# Design review: an antibody Fv against a bacterial MIP18 family-like protein

The starting design is an antibody Fv modelled against a bacterial MIP18 family-like domain-containing protein, where it sits mainly on loops.

Target sequence, possibly a single domain of the protein: MITEEQAREALKQVEDPEIGLNIIDLGLVYEIDIEGSTVSVRMTLTSPGCPVGPQLLGGAKRALEELEGVEQANIELTWEPFWTPERVVPEYRAILGF

Starting design: VH: QVQLQESGPGLVKPSETLSLTCTVSGFSVSKAVMHWVRQAPGKGLEWLGVITYGGTTSYNTPFTSRLTISVDTSKNQFSLKLSSVTAADTAVYYCARREILVLAHWGQGTLVTVSS VL: EIVLTQSPDFQSVTPKEKVTITCRASQSVRFHLHWYQQKPDQSPKLLIKHISKSLSGIPSRFSGSGSGTDFTLTINSLEAEDAATYYCQQDFSWPLTFGQGTKLEIK

Modelled complex:
């Protein structure tokens, strides 16, 4: 049985290629729900026009499904609420110019 | 120091393929998100498409059948090919690097004229 | 596709005057609106990102404001070197689009 912490560590492998920061530290992951061997993630993108959206969503799914004990990962894309730069972890926000 | 330099032929005949190269320094193409933008003489800026590292591309709708953007990591270069050109494709062509959600670094541009 | 409409298309201005350029989006781009300056025979130069965030080295006389669909670039005391064409650009929604440009000339 995997934990939310293990799922978060796996998702940190998924980086936004234009920023060079992982999707957790960017604040793109809103919710992680674990039921048995199924992990469900509610996440967003910096905007609907993000050119790497499919790669980030697909990368999140693959990263979770590579974890021992995970048979299925479901990635839900949401815009409620829309992402803002304030969601970036504080130590990176100023460095990235947000 | 980040630098981008477009290169290619200045003249291309109608119906042929326009082929351009963007040579970069100060960063690796394997870690960059690169765009192509063009500007017809005396006109505004038109976004053509993007390539992400890993080779995934997205093209502006009018160009989906004619445009190919590619990367050569061994030469630290990006390339653009636009097939079946007409006079309407005469423009200055720019490569640009997207950095932290904006097109922050642009090449000098190269004029391509499509003419018989 | 989001259309960005700038106003005016062209303006002849006197040095030291305040200049205002507007950009209206056909639908909301939230904060994903940027301004570029392009001088003759040069590539575009990013001035302002995300409505109002000035880039390093950009003179303080340039400022940006607005929200959603209505945006403004202001040059508070125009200098001769500010003669250029100015573009707004959005990347909230695919495809990326630019305004048609505003050309400023010095009287």
């Amino acid at each position: 049985m995997i934990t939310e912490e293990q799922a978060r560590e796996a998702l940190k492998q998924v980086e936004d290629p234009e920023i060079g920061l992982n999707i957790i530290d960017l604040g793109l992951v809103y919710e992680i729900d674990i039921e048995g061997s199924t992990v469900s993630v509610r996440m967003t993108l910096t905007s609907p026009g993000c050119p790497v959206g499919p790669q980030l969503l697909g990368g999140a799914k693959r990263a979770l499904e590579e974890l021992e004990g995970v048979e299925q990962a479901n990635i839900e894309l949401t815009w409620e609420p829309f992402w803002t730069p304030e969601r970036v972890v504080p130590e990176y926000r100023a460095i990235l110019g947000f | 120091q980040v630098q981008l330099q477009e290169s290619g032929p200045g003249l291309v005949k109608p119906s042929e393929t326009l082929s351009l190269t963007c040579t970069v320094s100060g960063f690796s193409v394997s870690k960059a998100v690169m765009h192509w933008v063009r500007q017809a003489p005396g006109k505004g800026l038109e976004w053509l498409g993007v390539i992400t590292y890993g080779g995934t591309t997205s093209y502006n709708t009018p160009f989906t059948s004619r445009l190919t953007i590619s990367v050569d990591t061994s030469k630290n270069q990006f390339s653009l090919k636009l097939s079946s050109v007409t006079a309407a494709d005469t423009a200055v062509y720019y490569c640009a690097r997207r950095e932290i959600l904006v097109l922050a670094h642009w090449g000098q541009g190269t004029l391509v004229t499509v003419s018989s | 596709e989001i259309v960005l409409t700038q106003s005016p298309d062209f303006q002849s201005v006197t040095p030291k005057e305040k200049v205002t350029i507007t950009c209206r989006a056909s639908q909301s781009v939230r904060f994903h609106l940027h301004w570029y300056q392009q001088k003759p025979d040069q590539s575009p130069k990013l001035l302002i990102k995300h409505i109002s965030k000035s880039l390093s080295g950009i003179p303080s006389r340039f400022s940006g404001s607005g929200s959603g669909t209505d945006f403004t670039l202001t040059i508070n005391s125009l200098e001769a070197e500010d003669a250029a064409t100015y573009y707004c650009q959005q990347d909230f929604s695919w495809p990326l689009t630019f305004g048609q440009g505003t050309k400023l000339e010095i009287k």

Numbering runs sequentially along each chain, without an antibody scheme. Every structure and every effect on binding described here comes from computation, not experiment.

VH covers target Pro17 to Ile19, with VH Arg98 forming a salt bridge to target Glu18. VH Ile100 and Leu101 meet a largely hydrophobic patch that includes target Ile19, Trp83 and Phe98. VL lies along the target loop from Thr46 to Gly49 and against target Phe82, Trp83 and Pro85. Each variant is compared with the incumbent, the best design so far.

## 1. VL Phe92 to Leu

Swapping in Leu for VL Phe92 is predicted to leave the Fv a far weaker binder, so the incumbent stays. In CDR-L3, Phe92 rests against target Pro48 and Phe82, while its backbone hydrogen-bonds to target Ser47 and Gly49. The variant cannot be placed reliably on the target. Leucine keeps the hydrophobicity, which suggests that the ring's size and flatness help seat this loop.

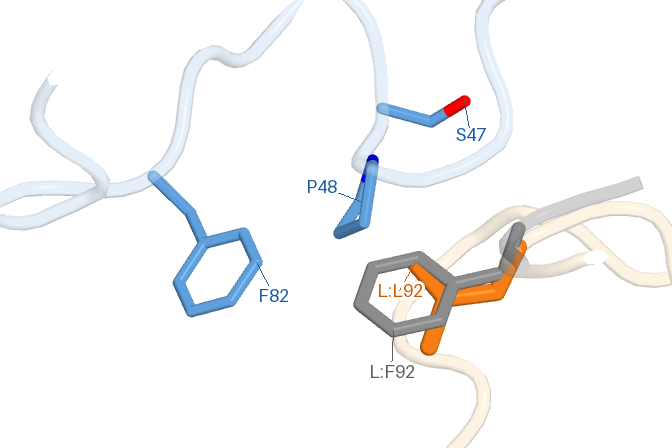
VL Phe92 to Leu, with the old side chain gray, the new one orange, and target Ser47, Pro48 and Phe82 blue. Dashes in these pictures mark polar contacts in a single prediction; the text counts only contacts that most of the models share.

## 2. VL Arg30 to Phe and Phe31 to Tyr

When VL Arg30 to Phe and Phe31 to Tyr enter the incumbent, predicted binding is weakened, and the pair is dropped. In CDR-L1, Phe30 still meets target Phe82 and adds Thr84, but lacks the arginine's hydrogen bond to the target Trp83 backbone. Tyr31 keeps target Pro85 and loses Trp83, and the bond from VL Phe92 to target Ser47 also goes. A looser hold around Trp83 may contribute, though neither substitution is isolated.

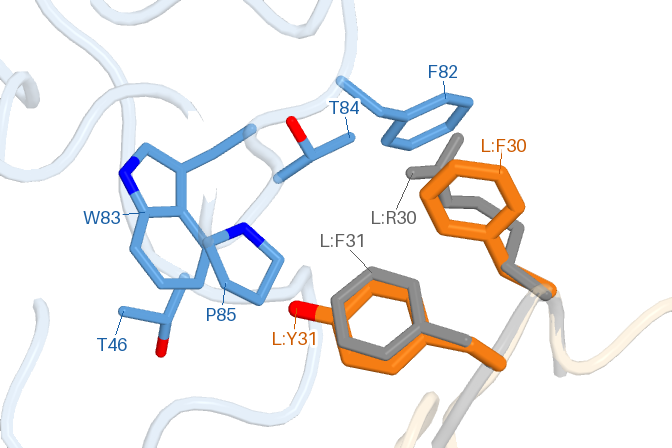
VL Arg30 to Phe and Phe31 to Tyr beside target Phe82, Trp83, Thr84 and Pro85.

## 3. VL Asp91 to Tyr and Phe92 to Thr

Carrying VL Asp91 to Tyr and Phe92 to Thr, the Fv is expected to attach far less firmly, and neither is kept. Both original residues hydrogen-bond to target Ser47 through their backbones. No dependable bound arrangement emerges for the variant. Added bulk at 91 or a small, branched residue at 92 could each disturb that stretch of CDR-L3.

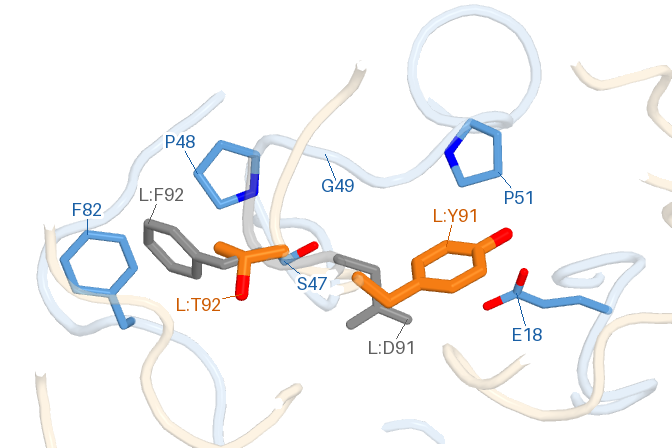
VL Asp91 to Tyr and Phe92 to Thr, laid onto the earlier design's pose, with target Ser47, Pro48, Gly49 and Phe82.

## 4. VH Tyr53 to Phe and VL Phe92 to Val

Changing VH Tyr53 to Phe and VL Phe92 to Val gives a far weaker predicted binder, leaving the incumbent in place. Tyr53, in CDR-H2, lies against target Pro17 and gives up only a hydroxyl, whereas VL position 92 loses its ring. The new contacts are too uncertain to read. The VL substitution is the likelier cause, by analogy with variant 1.

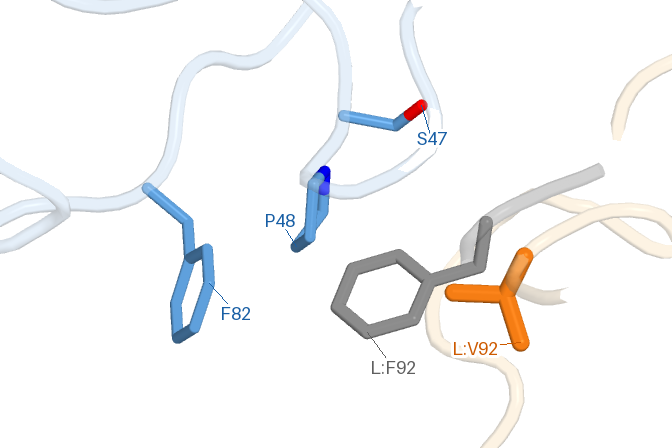
VL Phe92 to Val with target Ser47, Pro48 and Phe82.

## 5. VH Arg98 to Asp and Ile100 to Val

When VH Arg98 to Asp and Ile100 to Val are introduced, computed binding is greatly weakened, and both are discarded. In CDR-H3, Arg98 pairs with target Glu18, while Ile100 bonds backbone to backbone with that glutamate and touches target Leu96 and Phe98. The variant has no trustworthy placement. Aspartate plausibly repels Glu18, and the shorter valine may cover less hydrophobic surface.

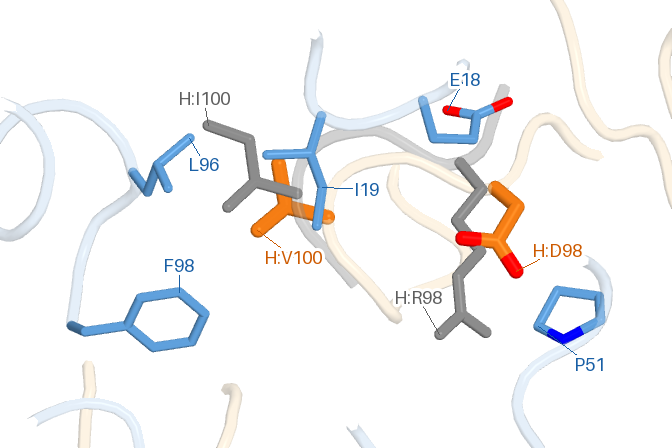
VH Arg98 to Asp and Ile100 to Val near target Glu18, Leu96 and Phe98.

## 6. VH Leu101 to Lys and VL Phe92 to Met

With VH Leu101 to Lys and VL Phe92 to Met, the Fv is predicted to hold far less firmly, so the incumbent stands. Leu101 nestles among target Ile19, Thr46, Trp83 and Phe98, where burying a lysine's charge would probably be costly. Methionine also removes the ring at VL 92. The modelled complex is unreliable, and the two effects cannot be separated.

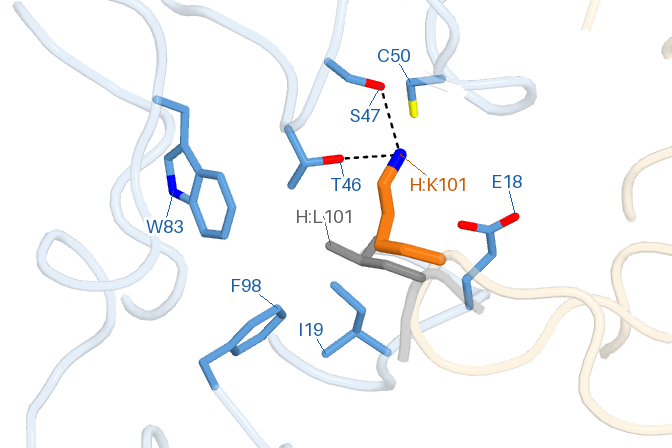
VH Leu101 to Lys among target Ile19, Thr46, Trp83 and Phe98.

## 7. VH Val33 to Arg and Leu101 to Gly

Swapping VH Val33 to Arg and Leu101 to Gly is expected to leave a much weaker binder, and the pair is set aside. Val33, in CDR-H1, contacts target Glu18, but the variant yields no convincing complex in which to look for a new salt bridge. Arginine may be too large there, while glycine would vacate the hydrophobic patch and make CDR-H3 more flexible.

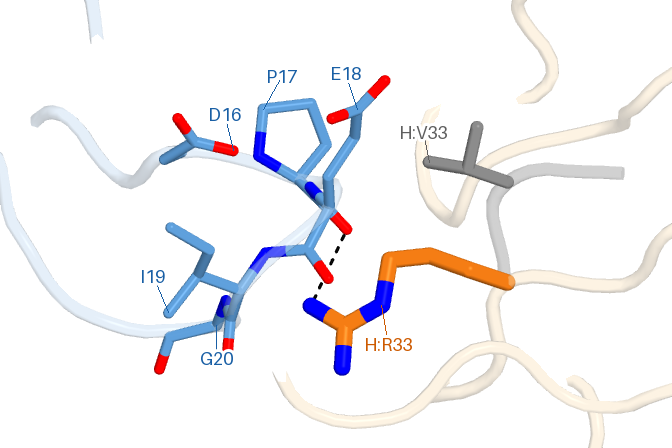
VH Val33 to Arg beside the target stretch from Asp16 to Gly20.

## 8. VH Arg98 to Glu

When VH Arg98 to Glu is introduced alone, predicted binding falls steeply, and the incumbent remains. The salt-bridge partner of target Glu18 becomes an acid itself, and the Fv's position is no longer well defined. Together with variant 5, this suggests that negative charge is poorly tolerated opposite Glu18.

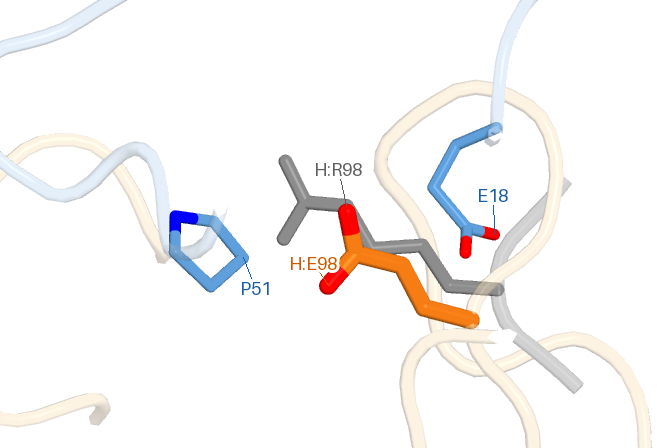
VH Arg98 to Glu with target Glu18 and Pro51.

## 9. VH Lys31 to Leu and Leu101 to His

Carrying VH Lys31 to Leu and Leu101 to His, the Fv is modelled to attach less firmly, and neither goes forward. Position 31 only grazes target Pro17 in either form. His101 touches and hydrogen-bonds to target Thr46 but gives up Ile19, Trp83 and Phe98.

VH Ile100 picks up target Ile19 and VL His50 meets target Phe98, yet backbone bonds from VH Ile100 to target Glu18 and from VL Phe92 to target Ser47 disappear. The polar contact seems a poor exchange for leucine's broad hydrophobic fit.

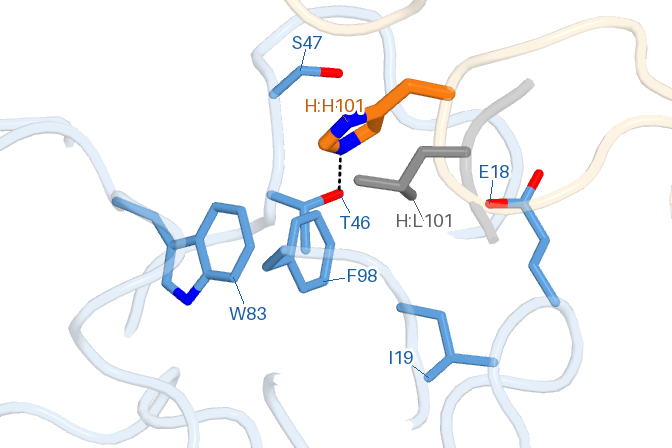
VH Leu101 to His among target Ile19, Thr46, Trp83 and Phe98.

## 10. VL His50 to Phe

Swapping in Phe for VL His50 is predicted to leave an about equally good binder, so histidine stays. In CDR-L2, the new ring settles against target Phe98, which histidine only brushes. Meanwhile, the backbone hydrogen bond to target Glu18 passes from VH Ile100 to Leu101. The added aromatic contact brings no evident net benefit.

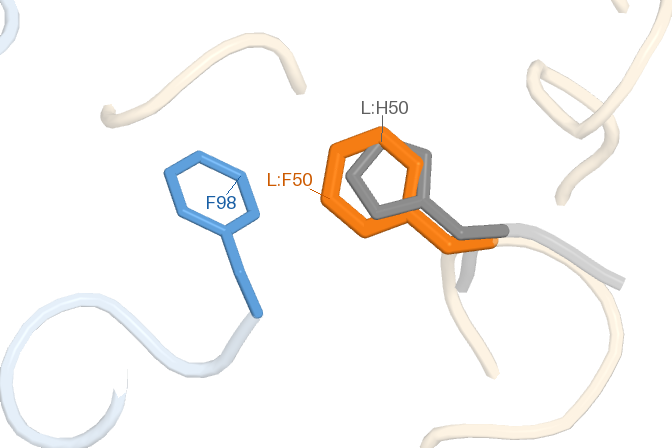
VL His50 to Phe beside target Phe98.

## 11. VH Tyr53 to Pro

When VH Tyr53 to Pro is introduced, predicted binding is improved, and this variant becomes the incumbent. Proline keeps the contact with target Pro17. Nearby, VH Val50 now reaches target Pro51, while VH Thr52 loses its hydrogen bond to target Gln55. Proline restricts the backbone, so the gain may come from a CDR-H2 shape that better matches this surface.

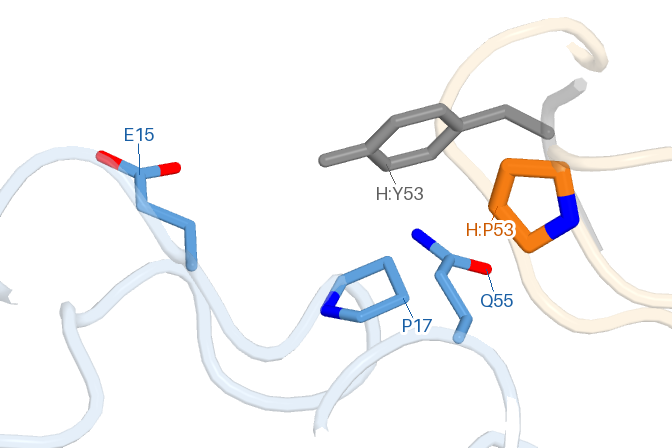
VH Tyr53 to Pro with target Glu15, Pro17 and Gln55.

## 12. VL Arg30 to Leu and Ser93 to Asp

Carrying VL Arg30 to Leu and Ser93 to Asp, the Fv is expected to attach more firmly, and both join VH Pro53 in the incumbent. Leu30 stays against target Phe82 without the hydrogen bond to Trp83, so that bond appears dispensable. Asp93 rests on target Pro48, whereas serine scarcely reaches Gly49.

VL His50 also gains target Phe98, and VL Trp94 gains target Gly49 and Pro51. This suggests closer seating of VL, although the credit belongs to the pair.

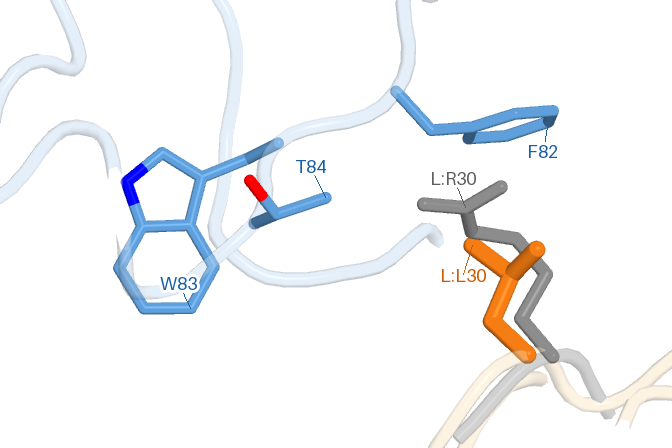
VL Arg30 to Leu near target Phe82, Trp83 and Thr84.

## 13. VL Trp94 to Phe and Leu96 to Tyr

Swapping VL Trp94 to Phe and Leu96 to Tyr gives a stronger predicted binder, which takes over as incumbent. Phe94 retains target Gly49 and Pro51 and adds Cys50. VL Leu96 has no consistent contact, but tyrosine reaches target Gly49 and hydrogen-bonds to its backbone.

Glycine leaves its backbone accessible, which suits an approaching hydroxyl. The smaller ring at 94 may also make room for the tyrosine, but neither substitution is tested alone.

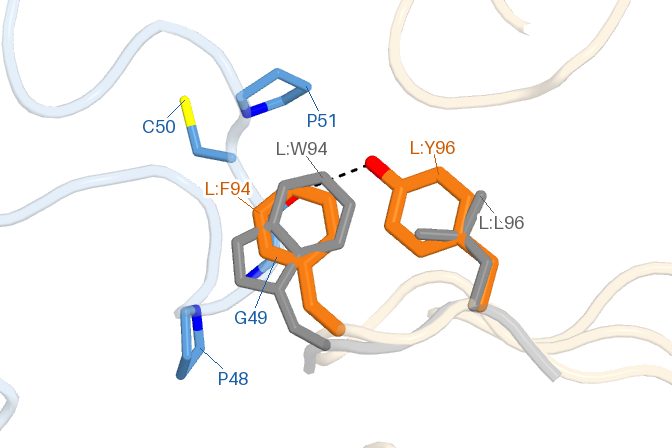
VL Trp94 to Phe and Leu96 to Tyr along target Pro48, Gly49, Cys50 and Pro51.

## 14. VH Thr52 to Phe

When VH Thr52 to Phe enters the incumbent, computed binding is greatly weakened, so threonine stays. Thr52 touches target Pro51 and Val52, while phenylalanine keeps only Pro51. VH Val50 loses target Pro51, VL Phe92 its packing against target Ser47, and VL Asp93 its contact with target Pro48. Losses across both chains suggest that the bulky ring pushes the Fv away from this loop.

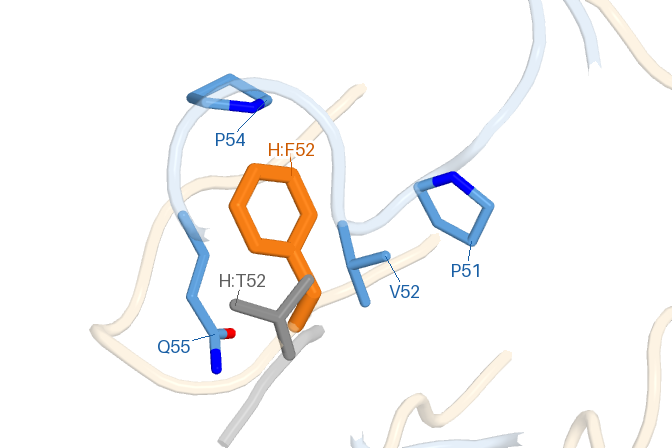
VH Thr52 to Phe with target Pro51, Val52, Pro54 and Gln55.

## 15. VH Arg98 to Ser

Carrying VH Arg98 to Ser, the Fv is predicted to attach about as firmly, and the incumbent keeps arginine. Serine still touches target Glu18, replacing the salt bridge with a hydrogen bond, and VH Leu101 gains contact with the same glutamate. Positive charge thus seems unnecessary in this background. The acidic variants probably suffer more from repulsion than from the missing salt bridge.

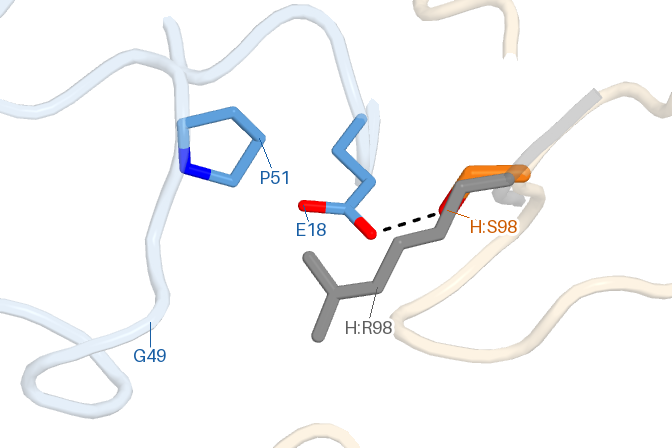
VH Arg98 to Ser near target Glu18, Gly49 and Pro51.

## 16. VH Pro53 to Leu and VL Phe94 to Tyr

Swapping VH Pro53 to Leu and VL Phe94 to Tyr is expected to leave a similarly good binder, and neither is adopted. Leu53 has no lasting contact with target Pro17, Tyr94 keeps target Gly49 but loses Cys50 and Pro51, and VH Thr52 parts from target Val52. These losses do not explain the unchanged outcome.

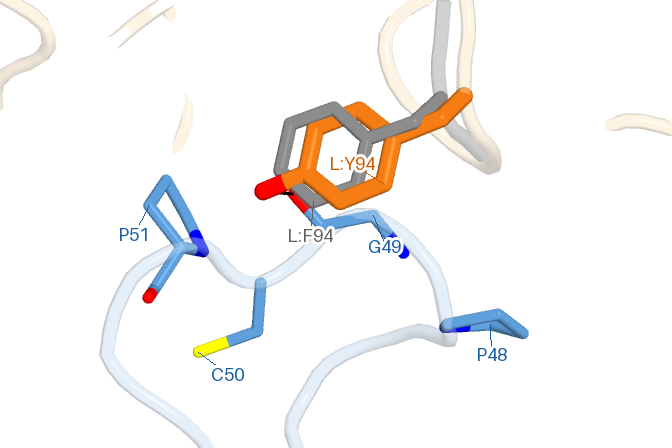
VL Phe94 to Tyr along target Pro48, Gly49, Cys50 and Pro51.

## The resulting design

The best design overall is variant 13, carrying VH Tyr53 to Pro with VL Arg30 to Leu, Ser93 to Asp, Trp94 to Phe and Leu96 to Tyr. It is predicted to bind far better than the start, and its interface is modelled with confidence.

Final sequence: VH: QVQLQESGPGLVKPSETLSLTCTVSGFSVSKAVMHWVRQAPGKGLEWLGVITPGGTTSYNTPFTSRLTISVDTSKNQFSLKLSSVTAADTAVYYCARREILVLAHWGQGTLVTVSS VL: EIVLTQSPDFQSVTPKEKVTITCRASQSVLFHLHWYQQKPDQSPKLLIKHISKSLSGIPSRFSGSGSGTDFTLTINSLEAEDAATYYCQQDFDFPYTFGQGTKLEIK

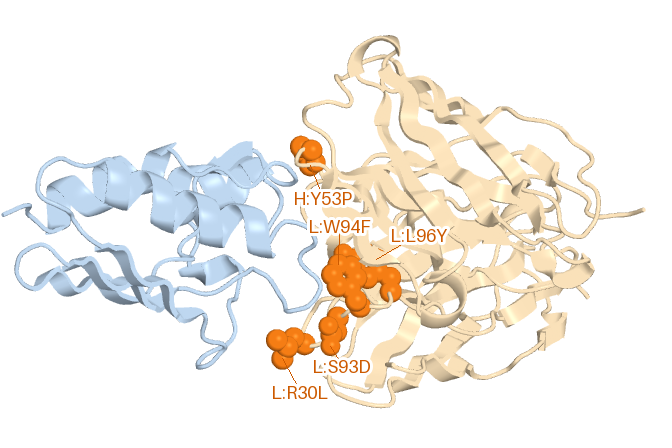
The final complex, with the target pale blue, the Fv pale orange and side chains that differ from the start as orange spheres.

## What this target wants from a binder

The predictions favor a close fit around the target loop from Thr46 to Val52. VL Phe92 lies against target Pro48 and Phe82, and every variant replacing it fares far worse, though only leucine is tested alone. VL Phe94 with Tyr96 is favored, offering rings for the loop and a hydrogen bond to the target Gly49 backbone. VL Leu30 with Asp93 is likewise supported as a pair. In CDR-H2, the models prefer small threonine to phenylalanine at VH 52, and proline to tyrosine at VH 53, although proline may not be the only option.

The patch around target Ile19, Trp83 and Phe98 appears to want a hydrophobic side chain such as leucine at VH 101. Opposite target Glu18, the predictions favor a hydrogen-bond donor at VH 98, with arginine and serine comparable in the final background.

They argue against acids at VH 98, bulk at VH 52 and loss of the ring at VL 92. Lysine, histidine and glycine at VH 101 also look unfavorable, though each appears only alongside another substitution.